User: The target is bacterial large ribosomal subunit protein bL17: MKKLNVNAAHRLSMMRGMAESIIMTEKIETTVAKAKFLRGFVEKIITTAKASGIHPRRQAARHIKSREAMAKLFKELGPRYKDRPGGYTRIIRLGSRQGDGAQICRIELVK

The starting nanobody is: DVQLQASGGGSVQAGGSLRLSCVASQNLFDFNLMGWYRQVPGSQRERVALISQGSKNYAGSVEGRFTISRDNAKNSIYLQMNNLKPEDSAVYYCRALLDSYYWGQGTQVTVSS

Backbone model:
């Protein structure tokens, strides 16, 4: 139980940073393994941003720390996907990374 | 602890160019997002350019004139600033996102008419 909580905390910290990067630049390159976890995480944050008011903003702020990222999330991304029920991201395989052979992909916001 | 060292600032006449450098104390692959911000006295730091793994983002006021880049081998990001204007005068800071935000010390850019 405690071991899973420590691993979950490290994964959460990593996913928060990666989600903020996706919000700001709309695509990142990472491993396929990380992208699979990140997809669900970032899409939940975007879904939260489709609603108005203080509660959705406080909920998203648990994960997204910069004022710029929060502003883009609510002013641009939420409205962008207002009429889309989900699937705000896609994963595009890019092949293996030189050196360690990790499977690399791009996770990006759909247009 | 993460350390970022910015350099390359200076004085230049309008229309000139400068290249800023920011060296990180660790592998750039570890950072989720890096970038450049600038600040004039009495104002908040404002975004200039961001670079992630595989993408870039620019403030509208610098798009087309500034280019952000990275060199993983040198643990550095760069800001090439062309066609500089007096409005670009500011202290420029690099910033990196890992588990939290880390800032470098500033480098002064002064553009005179």
């Amino acid at each position: 139980m405690k071991k899973l909580n420590v691993n979950a905390a490290h994964r959460l910290s990593m996913m928060r940073g990666m989600a903020e990067s996706i919000i700001m630049t709309e695509k990142i390159e990472t491993t396929v393994a990380k992208a699979k976890f990140l997809r669900g995480f970032v899409e939940k944050i975007i879904t939260t941003a489709k609603a108005s008011g203080i509660h959705p903003r406080r909920q998203a702020a648990r994960h997204i720390k910069s004022r710029e990222a929060m502003a883009k999330l609510f002013k641009e991304l939420g409205p962008r996907y207002k009429d889309r029920p989900g699937g705000y991201t896609r994963i595009i395989r890019l092949g293996s990374r030189q050196g360690d052979g990790a499977q690399i992909c791009r996770i990006e916001l759909v247009k | 602890d993460v350390q970022l060292q910015a350099s390359g600032g200076g004085s230049v006449q309008a229309g000139g160019s400068l290249r800023l450098s920011c060296v990180a104390s660790q592998n750039l692959f570890d950072f989720n997002l890096m970038g450049w911000y600038r600040q004039v006295p009495g104002s908040q730091r404002e975004r200039v350019a961001l670079i992630s793994q595989g993408s870039k983002n620019y403030a509208g006021s610098v798009e087309g004139r500034f280019t952000i880049s990275r060199d993983n081998a040198k643990n550095s990001i760069y800001l090439q600033m062309n066609n500089l204007k007096p409005e670009d005068s500011a202290v420029y800071y690099c910033r990196a996102l890992l588990d939290s935000y880390y800032w470098g010390q500033g480098t002064q850019v002064t553009v005179s008419s």

All structures and binding effects here come from computed models of the complex, not from measurements.

What does S52N do? In CDR2, S52 (numbered sequentially along the chain) packs against target T25 and hydrogen-bonds to it and to the K27 backbone.

Expert: It is predicted to boost binding and becomes the current lead. N52 keeps those contacts, adds a hydrogen bond to target S21 and rests against I28, while binder S55 shifts its bonding to the target's T25 side chain and K27 backbone. The longer amide probably reaches partners that serine cannot.

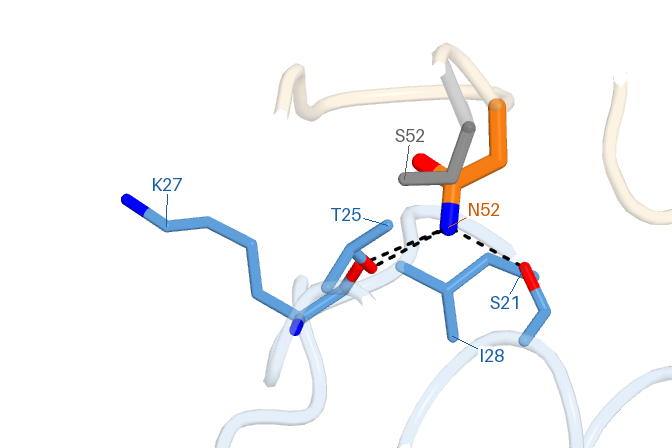
S52N is shown with the old side chain gray, the new one orange, and target S21, T25, K27 and I28 blue. In every panel, a dashed line is a polar contact in that particular model; only those that persist from model to model count as bonds in the text.

User: What about L33F/L97F/D99E/Y101R? In CDR1, L33 touches target S21 and M24. In CDR3, L97 touches target G17 and E20, D99 has no steady partner, and Y101 contacts target E20 and S66.

Expert: This variant is expected to reduce affinity sharply. No reliable pose emerges, so the contacts cannot tell us which substitution is responsible.

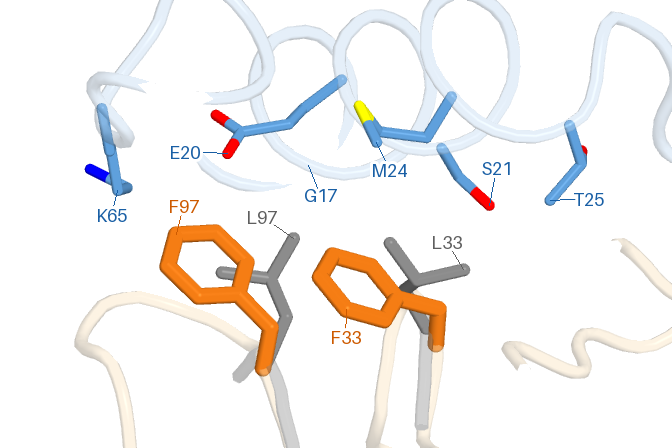
L33F and L97F are laid onto the earlier pose beside target G17, E20, S21 and M24.

User: And S55T? This CDR2 serine hydrogen-bonds to target T25 and the K27 backbone, and leans on K27.

Expert: Binding is predicted to diminish greatly. T55 still touches target K27 but loses both bonds, and the pose shifts, costing binder N32 and L33 some contacts. The added methyl may crowd a tight spot.

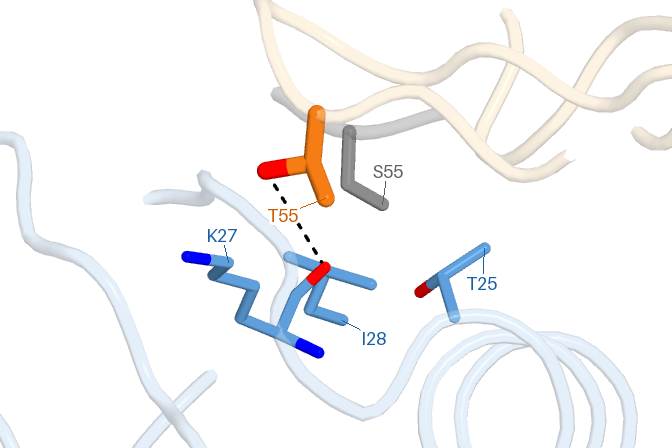
S55T is shown beside target T25, K27 and I28.

User: Y101 hydrogen-bonds to target E20 and lies against E20 and S66. How does Y101L fare?

Expert: It is expected to reduce affinity substantially. Leucine makes no lasting target contact, probably because it lacks both tyrosine's reach and a donor for the glutamate's carboxylate.

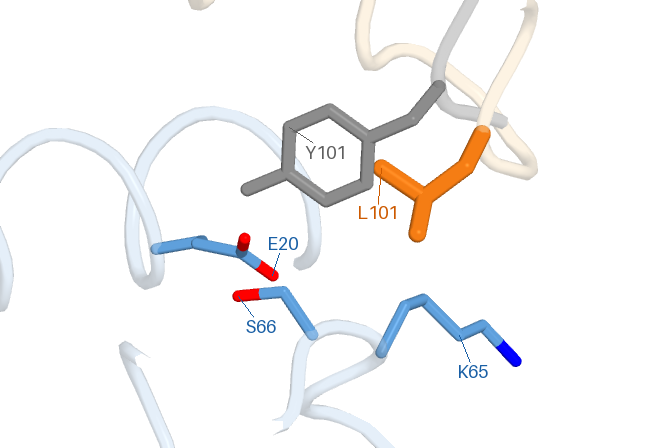
Y101L appears with target E20, K65 and S66.

User: What happens with N52M, which replaces the asparagine bonded to target S21, T25 and the K27 backbone?

Expert: It is predicted to diminish binding severely, and the complex cannot be modelled with confidence. Methionine is longer and has no side-chain hydrogen-bond donor, so it likely suits this polar site poorly.

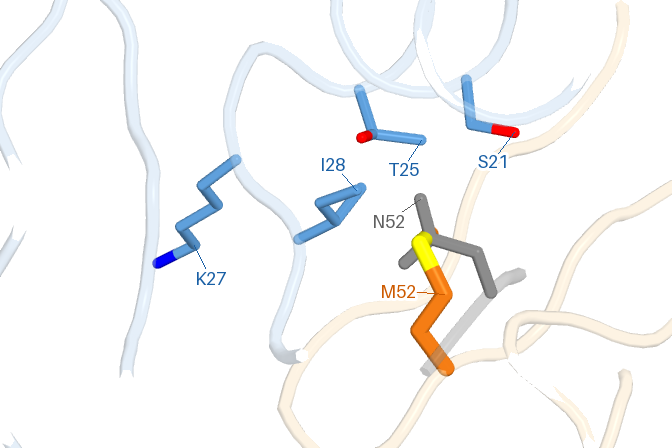
N52M is drawn among target S21, T25, K27 and I28.

User: How about S55W, at the serine bonded to target T25 and the K27 backbone?

Expert: A large reduction in affinity is expected. There is no dependable pose to inspect, but the result fits the idea that this position has little room beyond a serine.

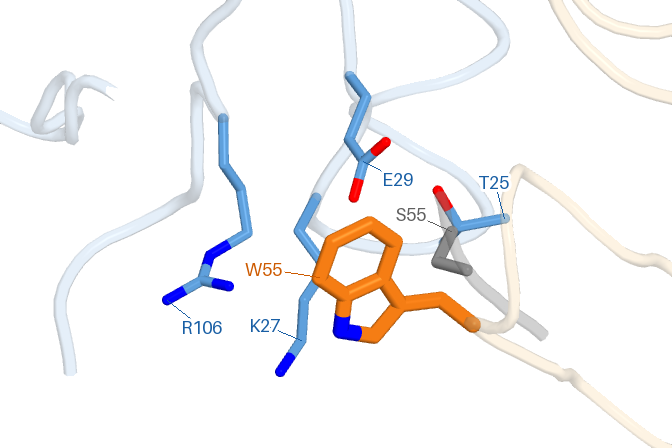
S55W is shown with target T25, K27, E29 and R106.

User: Consider L33M/N52S/Q53P/G54N. L33 touches target S21 and M24, and N52 bonds to target S21, T25 and K27. Further along CDR2, Q53 pairs backbone to backbone with target E29, and G54 grazes target K27 and E29.

Expert: Together they are predicted to diminish binding greatly, leaving the nanobody's placement uncertain. Proline lacks a backbone NH and could disrupt the pairing with target E29, but no substitution can be singled out.

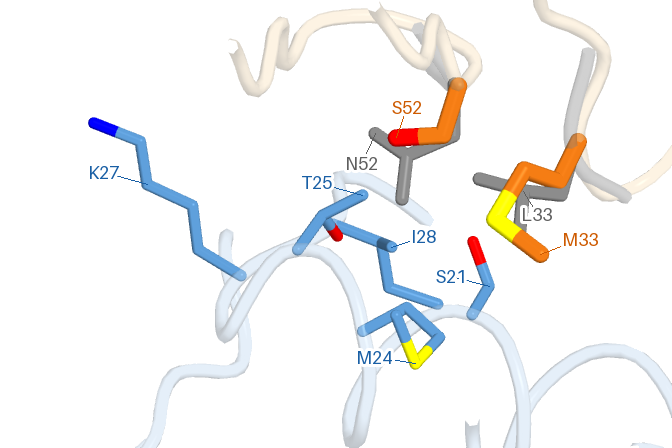
N52S and L33M appear with target S21, M24, T25, K27 and I28.

User: What does N32F do? In CDR1, N32 sits against target G17 and M18, and its backbone bonds to target S21.

Expert: It is expected to enhance affinity greatly, so the current lead now carries N32F/S52N. F32 retains those contacts and also reaches target M14. A nonpolar side chain probably suits this helical patch of methionines and glycine better than an amide does.

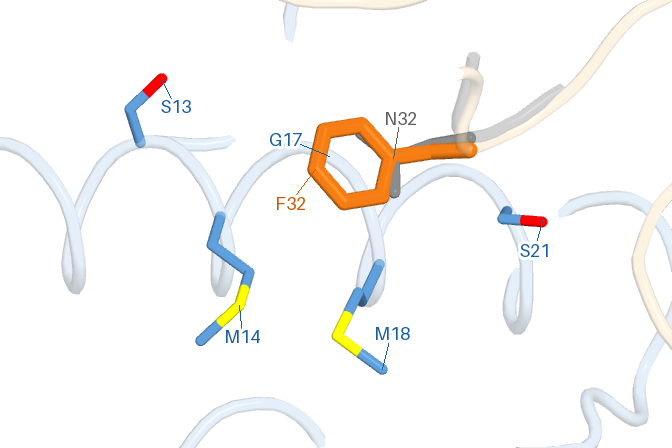
N32F is shown against target S13, M14, G17, M18 and S21.

User: And Q53N? In the current lead, Q53 packs against target E29 as well as pairing with its backbone.

Expert: This substitution is predicted to diminish binding sharply. The backbone bond survives, but the E29 packing goes, as does that of binder N52 against target I28. A new bond from binder Q44 to target R67 apparently fails to compensate. In this setting, the shorter side chain may seat the loop less snugly.

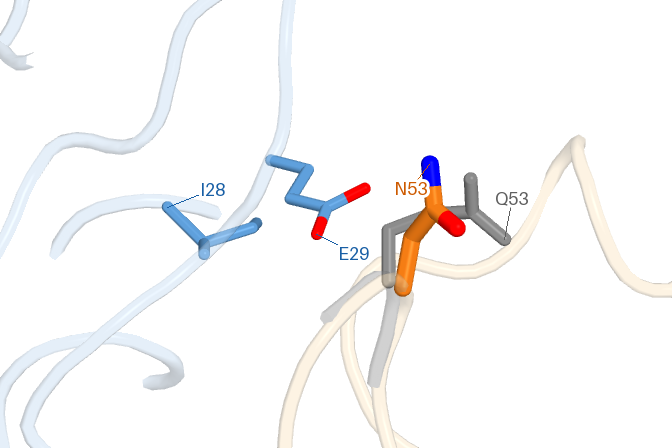
Q53N is drawn beside target I28 and E29.

User: What of F32Y/Q53M/N57L/L97I? F32 covers target M14, G17 and M18, and Q53 meets target E29. N57, in CDR2, bonds to the target's M24 backbone and touches T25, while L97 touches target G17 and E20.

Expert: The combination is expected to reduce affinity. Y32 and M53 preserve their contacts, but L57 loses the backbone bond, I97 loses target G17, and N52 no longer packs against target T25. These losses may outweigh new bonds to target R67 and the S66 backbone, though individual effects cannot be separated.

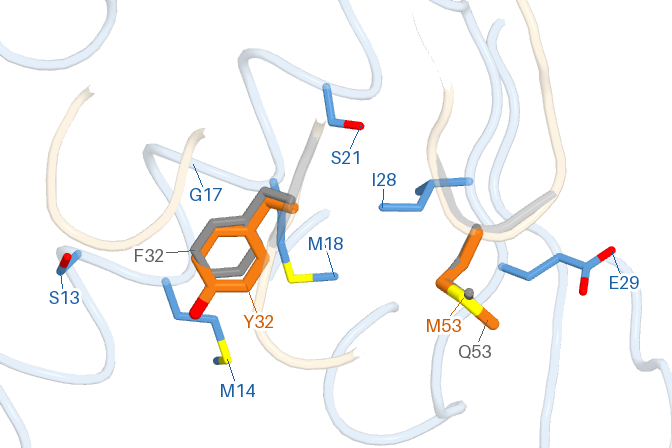
F32Y and Q53M appear with target M14, G17, M18, S21, I28 and E29.

User: What if F32A removes the ring that lies on target M14, G17 and M18?

Expert: Predicted binding is about unchanged, and the current lead keeps F32. Alanine gives up target M14 but holds G17, M18 and the backbone bond to S21, while binder N52 and N57 lose packing on target T25. This suggests that the benefit of N32F owes more to removing the amide than to adding a ring.

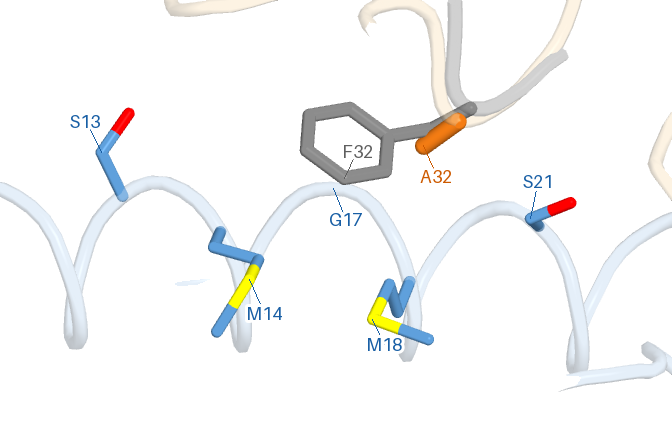
F32A is shown with target S13, M14, G17, M18 and S21.

User: How does F32T do on that same target patch of M14, G17 and M18?

Expert: It is predicted to diminish binding markedly. T32 has no stable contact, binder F31 takes over target M14 and M18, and the hydrogen bonds of binder S55 rearrange. A polar, beta-branched side chain may fit badly so close to the helix.

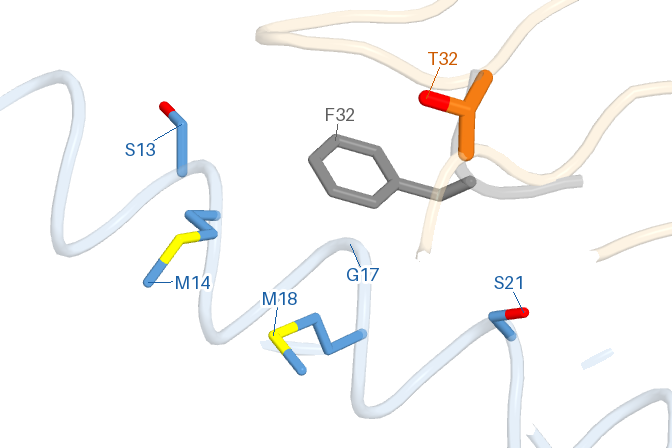
F32T is drawn near target S13, M14, G17, M18 and S21.

User: And F32Q, again replacing the ring on target M14, G17 and M18?

Expert: Affinity is expected to be greatly reduced. Q32 keeps target G17, M18 and the backbone bond to S21 but misses M14. Alanine has the same partners without the penalty, so the likelier cause is a polar amide against a nonpolar surface.

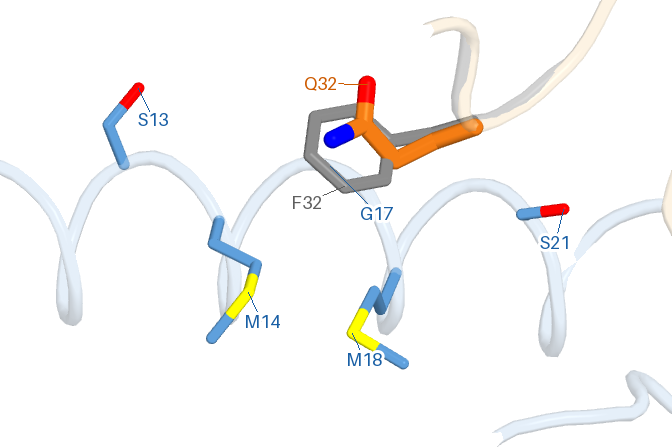
F32Q appears beside target S13, M14, G17, M18 and S21.

User: What about Y101W, at the tyrosine that bonds to target E20 and rests on E20 and S66?

Expert: It is predicted to diminish binding. Tryptophan makes the same contacts, so they do not explain the drop. Its ability to donate a hydrogen bond to target E20 may be why it costs less than leucine.

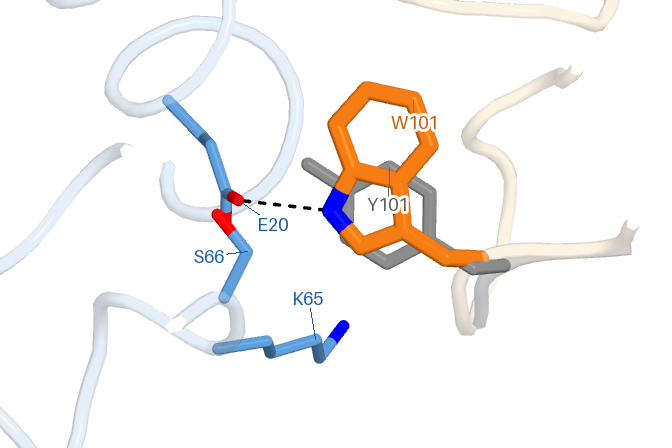
Y101W is shown with target E20, K65 and S66.

User: N52 bonds to target S21, T25 and the K27 backbone, and packs against T25 and I28. What does N52V do?

Expert: It is expected to reduce affinity. Valine preserves the packing but none of those hydrogen bonds, and the bonds from binder F32 to target S21 and binder S55 to target T25 also vanish. A compact side chain seems to fit here, with the amide helping to hold its neighbours in place.

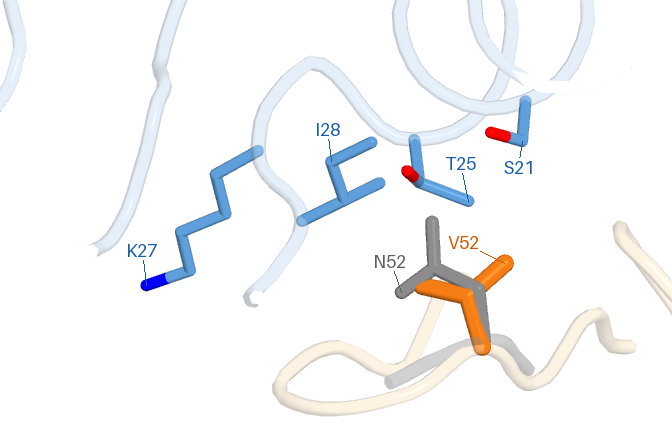
N52V is drawn among target S21, T25, K27 and I28.

User: How about N57S, where asparagine bonds to the target's M24 backbone and touches T25?

Expert: Expected affinity stays much the same, and N57 remains in the current lead. Serine loses the bond but still touches target T25, which binder L50 now contacts too. Either the bond matters little or the new packing offsets its loss.

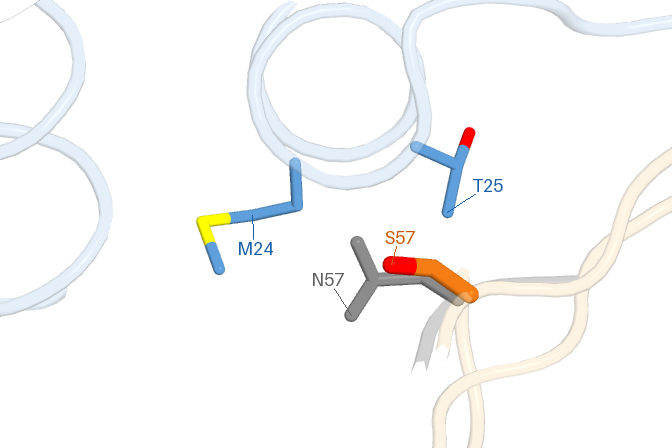
N57S appears beside target M24 and T25.

User: What happens with Q53N/S55G/K56T/L97K? Q53 pairs with and packs against target E29, and S55 bonds to target T25 and the K27 backbone. K56, in CDR2, has no steady partner, and L97 touches target G17 and E20.

Expert: This variant is predicted to boost binding and becomes the current lead. N53 keeps the backbone pairing and adds a side-chain bond to the target's E29 backbone, while G55, T56 and K97 only brush the target. Binder N57 gains packing on target M24, and Y101 loses target S66.

Since Q53N alone is strongly unfavorable, its effect appears to depend on its companions. Glycine might let the loop settle differently, and lysine might complement target E20's charge, but neither is tested in isolation.

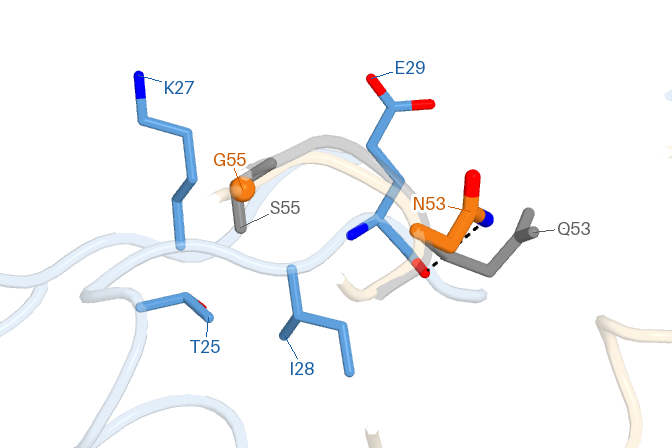
Q53N and S55G are shown with target T25, K27, I28 and E29.

User: Which design is best overall, and what does this target want from a binder?

Expert: The best carries N32F/S52N/Q53N/S55G/K56T/L97K, which together are expected to enhance affinity greatly over the start, with a confidently modelled interface. Its sequence is: DVQLQASGGGSVQAGGSLRLSCVASQNLFDFFLMGWYRQVPGSQRERVALINNGGTNYAGSVEGRFTISRDNAKNSIYLQMNNLKPEDSAVYYCRAKLDSYYWGQGTQVTVSS

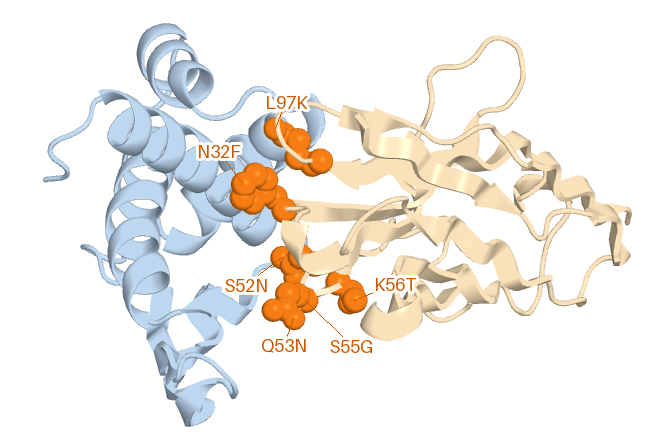
The whole final complex shows the target in pale blue and the binder in pale orange, with side chains that differ from the start as orange spheres.

The predictions favor a nonpolar residue at binder position 32, phenylalanine or alanine, against target G17 and M18. At 52 they favor asparagine, which links target S21, T25 and the K27 backbone, and at 101 a tyrosine that bonds to target E20. Position 53 pairs with the target's E29 backbone, position 55 does best small, and 57 accepts asparagine or serine.

Binder L33 and L50 cover target M24, while framework Y37 and R47 hold target E68 through a hydrogen bond and a salt bridge. These contacts appear in both the starting and final models, though none of these residues is varied alone.

The predictions argue against asparagine, glutamine or threonine at 32, methionine or valine at 52, threonine or tryptophan at 55, and leucine or tryptophan at 101. They support Q53N only alongside S55G/K56T/L97K, so those substitutions are best carried as a set.